Minibinder variants against a LuxR family protein

Our target is a putative bacterial transcriptional regulatory protein of the LuxR family.

Here is its sequence: MDASRTLHIVDPDARQRAELARLALAAGRHAEVYGTVGEVADFRPEAGIAVVRDHAPWGGIRAAMAHFTDRYVGLPVLAVAPWPDTAQVVAAIRAGAIDFLPLPLTAAVLRAALVRVQPDAEAHAAAQRRLIDARRRVRALTRREREVLEWLTRGSSNKAIARMLKISPRTVEIHRANMMAKLGARHPAEAVRICLETQP

And here is the starting minibinder: MIERTVEVDGRERVLRIEEVDADAEASYYEATYDGVTIPARKEGNLFTFEKDGISTTSRTGDEDDRVELLLAVAERIMER

Here is the predicted structure of the unmutated complex.
């Protein structure tokens, strides 16, 4: 069983998620169904594509993507909804969905979409996993370590950072060393890149 | 046990999902629809149908998923 061929279907309505599952099976994919975004986050699938109902009571795709990020789910997301307007589609793509498919769907339309997006889905999933991992490492920093990192991204020297934080340059070095270790960075440029990649 | 009459394509059909075994980790089911028999397994909230390389799992704990997913899996098997 190839887990990468699984569609993780999220829809609040049992009949609707079963219809999407029927389409997934007809498209040659395995199906797992969920009633909420939180259920996916609790399971934390590592492979496949998430097919997520763009559901306004949940806060749309933006809220779903934020929830996945918070719980370290790095799946690519295909958004679905009936009768989407352009603003809805744009918002979903900006939130990180790799595509948006209007309902109702046929199996042929779903299959064509999956073929079209599969290479980008793999690249997108890798990028999302890197972002999620980087955010986790930044969240593990102490307040002082985070402050040092932020000044470092602005190009400040240790002396300047010490002045700005009103601590000794030696103390800055201690915080910097701990920050570098927690981020897994061997060079300040790596730490800066991680910080910039995780900014909202 | 679930036994229901559903209407598909203007015909009434009976589906049945019956527990046939259990151990400390799972309950095992035999699901029947329109002459097709599909094994299923329940672990906590997870309910999985799997036959002939076709698989689907409900992770909701909602028993309505069992009925709806049985129909989807059975239809796919009958189409092959």
């Amino acid at each position: 069983m190839d887990a990468s061929r699984t569609l993780h279907i999220v829809d609040p309505d049992a009949r609707q998620r079963a219809e999407l599952a029927r389409l997934a099976l007809a498209a040659g994919r395995h199906a797992e169904v969920y009633g909420t975004v939180g259920e996916v986050a609790d399971f934390r699938p590592e492979a496949g594509i998430a097919v997520v109902r763009d559901h306004a009571p949940w806060g749309g795709i933006r809220a779903a993507m934020a929830h996945f990020t918070d719980r370290y789910v790095g799946l690519p997301v295909l958004a679905v909804a009936p009768w989407p307007d352009t603003a809805q589609v744009v918002a979903a793509i900006r939130a990180g969905a790799i595509d948006f498919l209007p309902l109702p769907l046929t199996a042929a339309v779903l299959r064509a979409a999956l073929v079209r997006v599969q290479p980008d889905a793999e690249a997108h999933a890798a990028a999302q996993r890197r972002l999620i991992d980087a955010r986790r490492r930044v969240r593990a920093l102490t307040r002082r370590e985070r402050e040092v990192l932020e000044w470092l991204t602005r190009g400040s020297s240790n002396k300047a950072i010490a002045r700005m934080l009103k601590i000794s340059p030696r103390t800055v070095e201690i915080h910097r060393a701990n920050m570098m270790a927690k981020l897994g960075a061997r060079h300040p440029a790596e730490a800066v890149r991680i910080c910039l990649e995780t900014q909202p | 046990m679930i036994e229901r009459t559903v209407e598909v394509d203007g015909r009434e059909r009976v589906l049945r999902i019956e527990e046939v075994d259990a151990d400390a980790e799972a309950s095992y089911y035999e699901a029947t629809y329109d002459g097709v028999t599909i094994p299923a397994r329940k672990e906590g909230n997870l309910f999985t149908f799997e036959k002939d390389g076709i698989s689907t799992t409900s992770r909701t704990g909602d028993e309505d998923d069992r009925v709806e997913l049985l129909l989807a899996v059975a239809e796919r098997i009958m189409e092959r």

The structures and binding effects we will discuss are all computed, so experiments might tell a different story.

We begin with T56A, in strand 6 of the binder, where threonine rests against target A31 and hydrogen bonds to its backbone. Predicted binding is stronger, and this becomes our working design. Alanine only grazes target L25 and A31, and binder L69 loses contact with target A18. The contacts do not explain the gain, though a smaller residue may let the strand settle more comfortably.

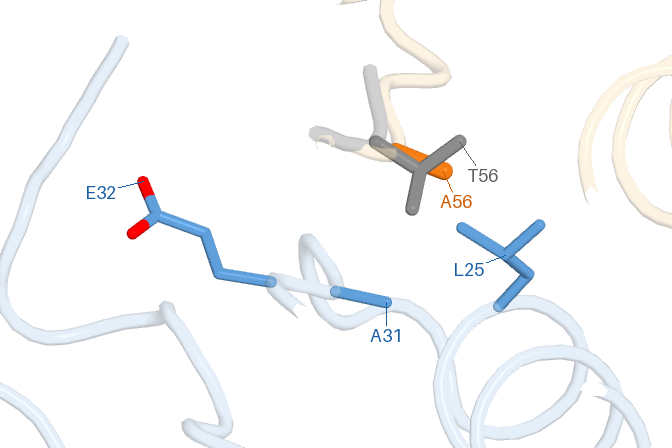
T56A is shown near target L25, A31 and E32, with the old side chain gray, the new one orange and target residues blue. Dashes in these pictures mark polar contacts in a single prediction; some don't hold up in repeat predictions, and the text doesn't count them.

Next comes D65N, in binder helix 1, where aspartate forms a salt bridge with target R17. The variant underperforms badly in silico. Asparagine makes only glancing contact with target A14, R17 and V33. Since it is about the same size as aspartate, the missing negative charge is the likely cause, and we keep D65.

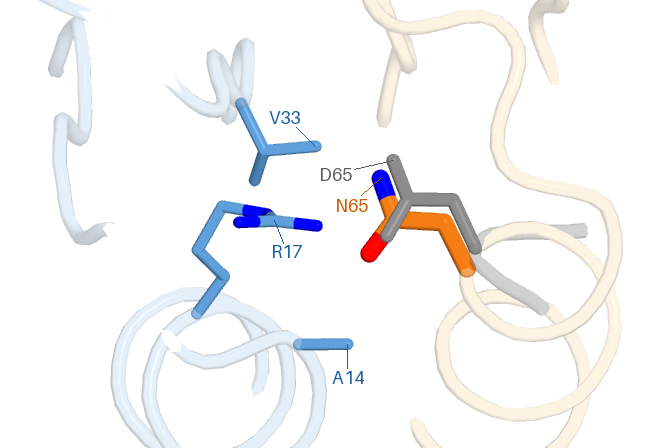
D65N is shown with target A14, R17 and V33.

Back on strand 6, we try T57W. This threonine lies against target E32 while its backbone hydrogen bonds to those of target A31 and V33. Predicted binding is much weaker, so the mutation is dropped. Tryptophan keeps the backbone pairing and reaches target M1 and H30, but binder S55 loses its hydrogen bond to H30. The ring may be too bulky here, despite touching more of the target.

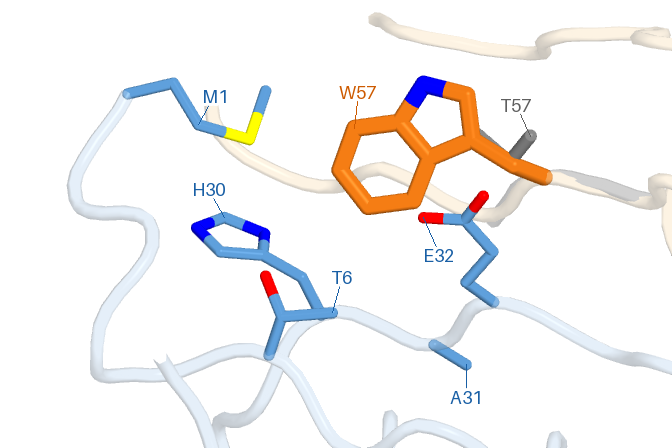
T57W appears among target M1, T6, H30, A31 and E32.

One position along, S58L replaces a serine that just brushes target V33. This is predicted to be strongly deleterious, and serine stays. Leucine does sit against V33, but the binder loses both the S55 hydrogen bond to target H30 and the D62 salt bridge to target R17. Perhaps making room for it displaces its neighbors.

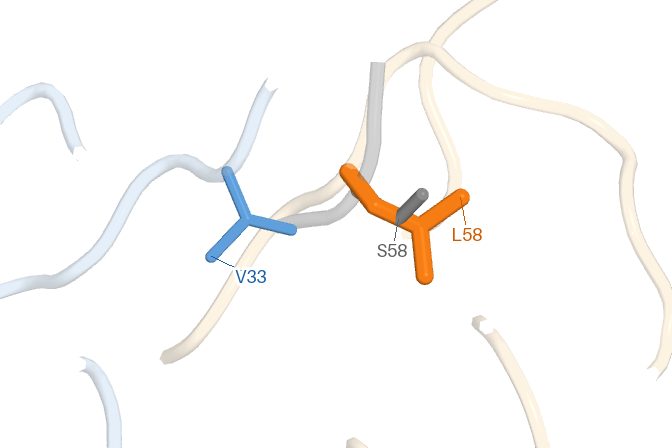
S58L is shown beside target V33.

Now consider a pair in the binder's helix, D65W/R76Y. D65 pairs with target R17, while R76 leans on target L25 and A26 and hydrogen bonds to the L25 backbone. The pair greatly underperforms the working design in silico and is set aside. Tryptophan covers target A14, R17, A18 and V33, and tyrosine still meets L25 and A26. Both original polar interactions vanish, however, as does the salt bridge from binder E75 to target R22. Aromatic contact apparently cannot compensate, although we cannot divide the blame between the mutations.

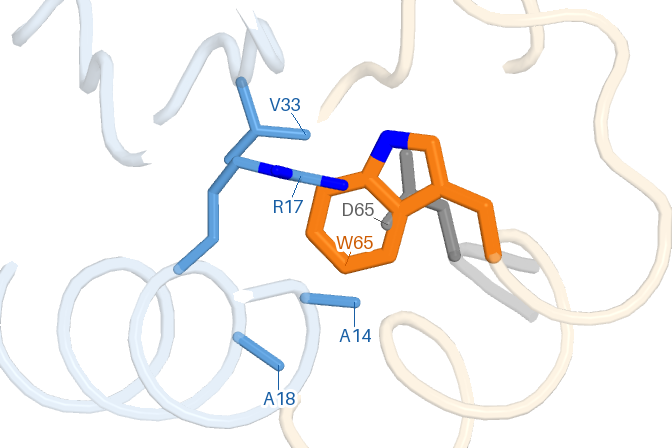
D65W is shown with target A14, R17, A18 and V33.

With T57S, we return to the threonine that touches target E32 and pairs with the backbone at target A31 and V33. The mutation is predicted to be beneficial, and it joins the working design. Serine preserves those contacts, binder R59 now lies against target E32, and binder S55 trades its hydrogen bond to target H30 for simple contact. Taken with the tryptophan result, this suggests that a small side chain suits the paired strands.

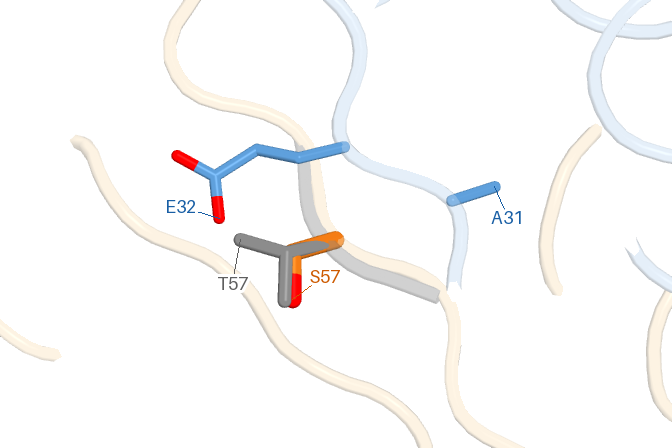
T57S appears beside target A31 and E32.

E68V changes a helix glutamate that forms a salt bridge with target R15 and touches target A18. Predicted binding is weaker, so we retain glutamate. Valine still meets A18 but offers the arginine no opposite charge, which probably accounts for the loss.

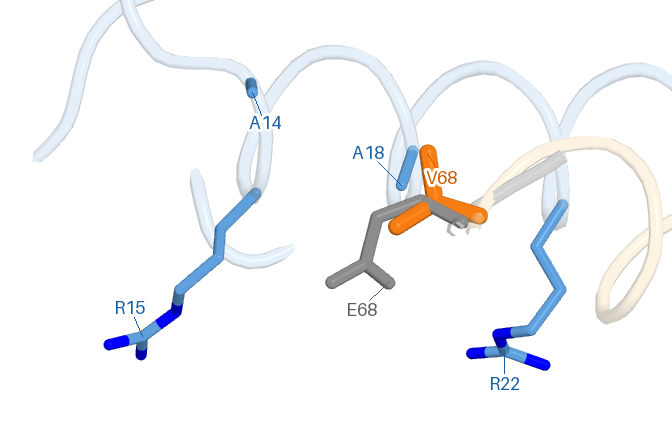
E68V is shown with target A14, R15, A18 and R22.

In D65G, we remove the binder side chain that pairs with target R17. The variant underperforms in silico and is not kept. Glycine has only faint contact with target A14 and R17. Every replacement tried here sacrifices the salt bridge, again pointing to charge, though the contacts do not tell us why glycine costs less than asparagine did.

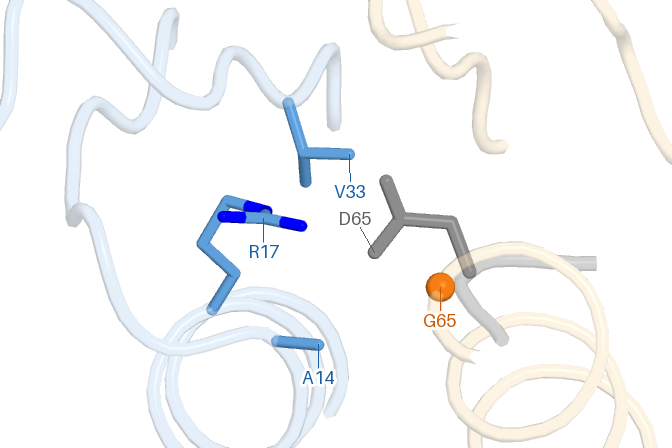
D65G appears with target A14, R17 and V33.

Over in binder strand 5, L46A shortens a leucine that scarcely reaches target E32. The prediction is neutral, leaving the working design unchanged. Alanine has no lasting target contact, and there was presumably little to lose.

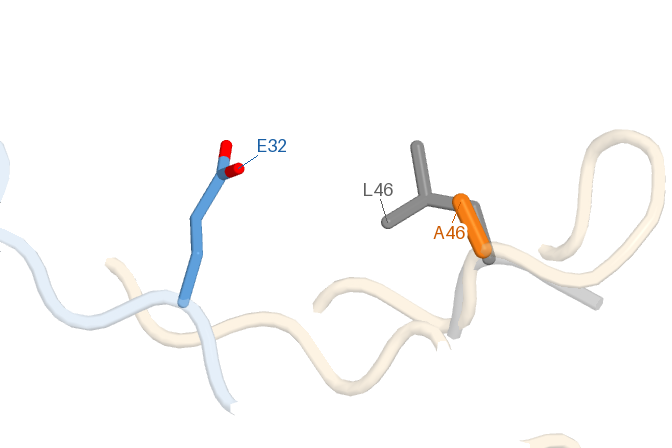
L46A is shown near target E32.

L71I/A72V changes adjacent residues in the binder's helix. L71 only skims target R22, whereas A72 sits against it. The pair outperforms the working design in silico, and we carry both forward. I71 remains peripheral, but V72 now contacts target A18, R22 and L25, and binder S55 regains its hydrogen bond to target H30. Valine plausibly fills a nonpolar patch that includes the arginine's hydrocarbon stem, but this trial does not separate the two mutations.

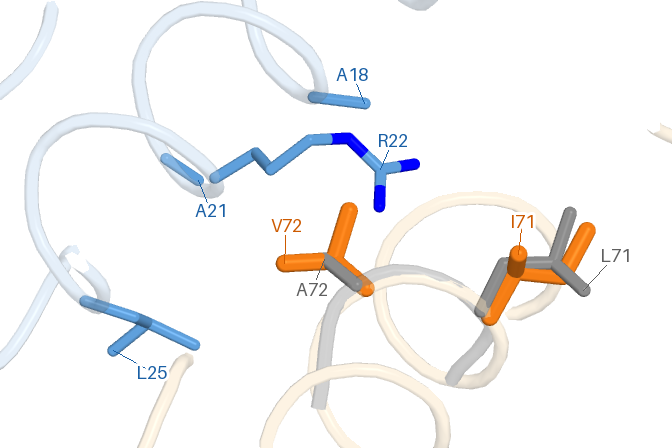
L71I/A72V is shown with target A18, A21, R22 and L25.

A helical turn farther on, E75N replaces a glutamate that forms a salt bridge with target R22. Predicted binding is essentially unchanged, and we stay with glutamate. Asparagine makes no persistent contact with the target, so this bridge seems to contribute little, perhaps because water competes well for the charges.

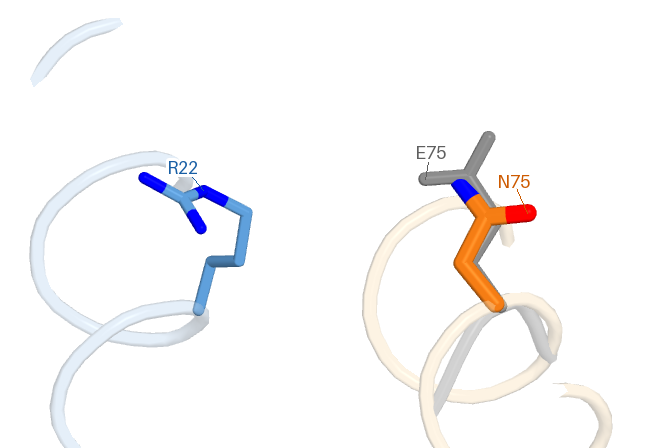
E75N appears near target R22.

D21S takes us to binder strand 2, to an aspartate with no regular target contact. It is predicted to be neutral and is not adopted. Serine also stays clear of the target, which likely explains the indifference.

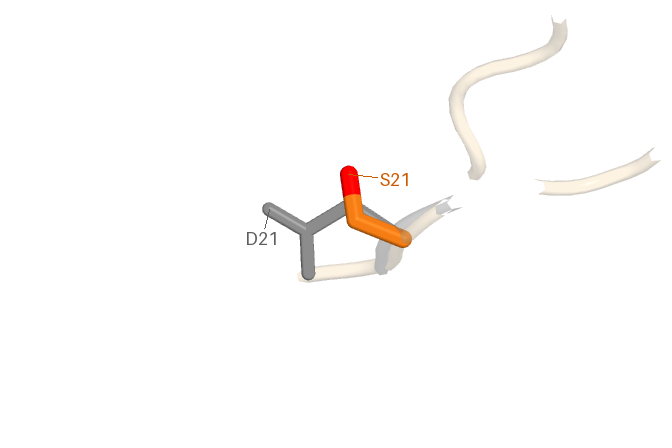
D21S is shown with no target residue close enough to draw.

Then we try L46K, at the strand 5 leucine on the fringe of target E32. In silico the variant roughly ties the working design, which keeps its leucine. Lysine could in principle pair with that glutamate, but it hardly makes contact. Binder R76 also loses its hydrogen bond to target L25, at no evident cost.

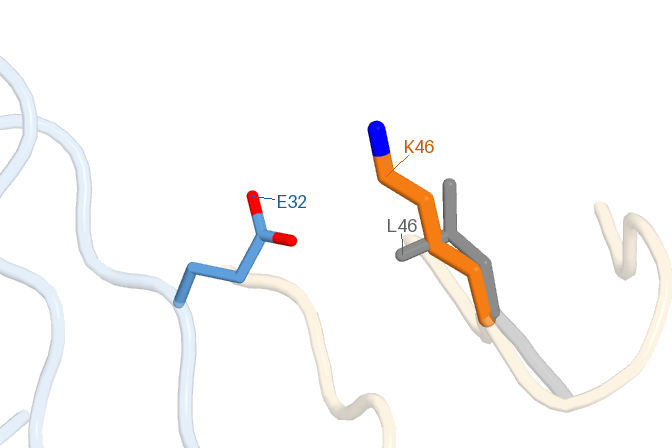
L46K is shown near target E32.

S55I/A56W alters strand 6. Binder S55 hydrogen bonds to target H30 and pairs with the backbone of target A31, which binder A56 lightly touches. Predicted binding is far weaker, and neither mutation is kept. Isoleucine meets target M1 and tryptophan meets target L25, but the hydrogen bonds at position 55 disappear. L25 also loses its contact with binder V72 and its hydrogen bond from binder R76. Added bulk probably disturbs both strand and helix, though either mutation could be responsible.

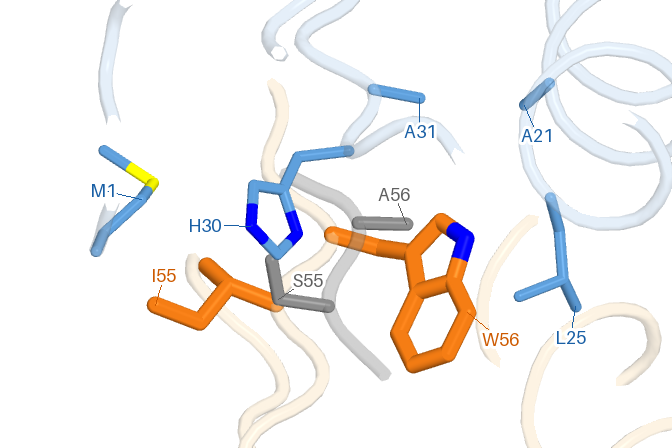
S55I/A56W appears among target M1, A21, L25, H30 and A31.

In the binder loop before the helix, D62N changes another aspartate that forms a salt bridge with target R17. The effect is predicted to be neutral, and D62 remains. Asparagine only brushes the arginine. Compare the same substitution at binder position 65: of the two partners of R17, D65 appears to be the one that matters.

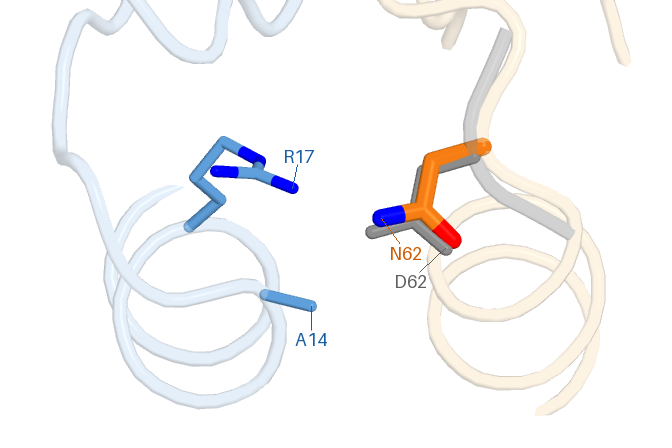
D62N is shown with target A14 and R17.

I71V trims the helix isoleucine that lies just within reach of target R22. Predicted binding stays level, so isoleucine is retained. Valine is equally peripheral. That fits the idea that binder V72 drove the earlier gain, without proving it.

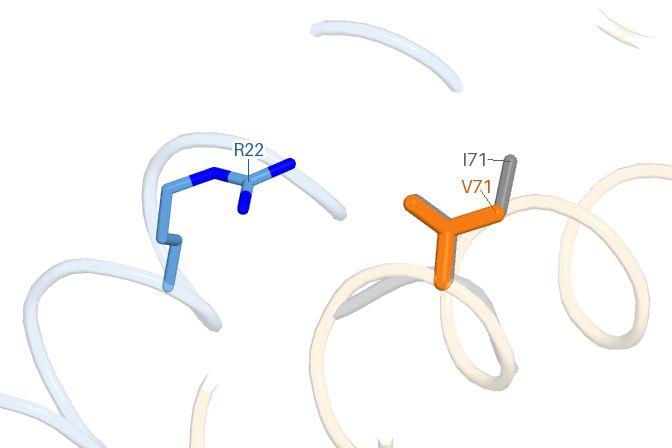
I71V appears beside target R22.

We now revisit E68V, with I71 and V72 present in the binder. The glutamate still pairs with target R15 and rests on target A18. The mutation is again predicted to be deleterious, and glutamate stays. Valine keeps only the A18 contact, so the salt bridge seems valuable in both backgrounds.

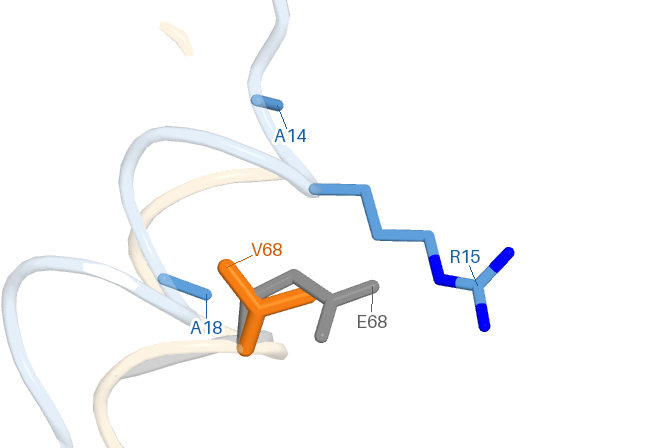
E68V is shown with target A14, R15 and A18.

The best design of the series therefore carries T56A/T57S/L71I/A72V. Its predicted binding is much stronger than that of the start, and its interface is modelled with confidence.

Here is its sequence: MIERTVEVDGRERVLRIEEVDADAEASYYEATYDGVTIPARKEGNLFTFEKDGISASSRTGDEDDRVELLIVVAERIMER

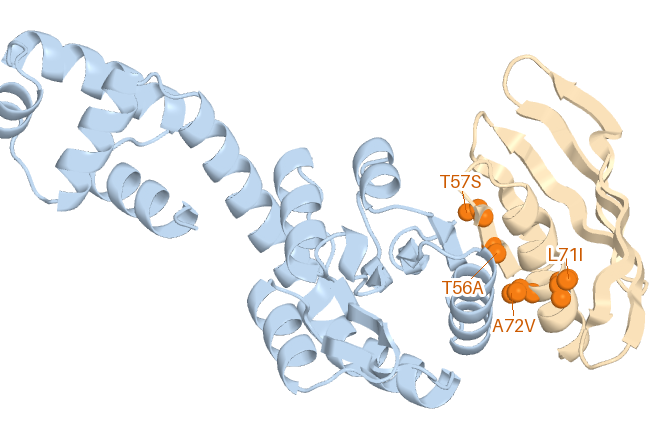
The whole final complex is shown with the target pale blue, the binder pale orange and side chains that differ from the start as orange spheres.

So what does this target want from a binder? The predictions favor a strand that pairs with the backbone at target A31 and V33, through binder S55, S57 and R59. They favor small side chains along it, particularly alanine at 56 and serine at 57. Just beyond, binder R59 engages target E32, Y34 and F43, and binder T60 touches Y34, although neither was varied.

On the binder's helix, the predictions favor aspartate at 65 facing target R17, glutamate at 68 facing target R15, and probably a compact nonpolar residue such as valine at 72, against target A18, R22 and L25. Binder I54 and R76 also contact L25, and binder L69 meets target V33, but their individual roles are untested. Binder positions 21, 46, 62, 71 and 75 tolerate the substitutions tried. What the predictions tell us to avoid is adding bulk at binder positions 55 through 58, or giving up the negative charge at 65 or 68.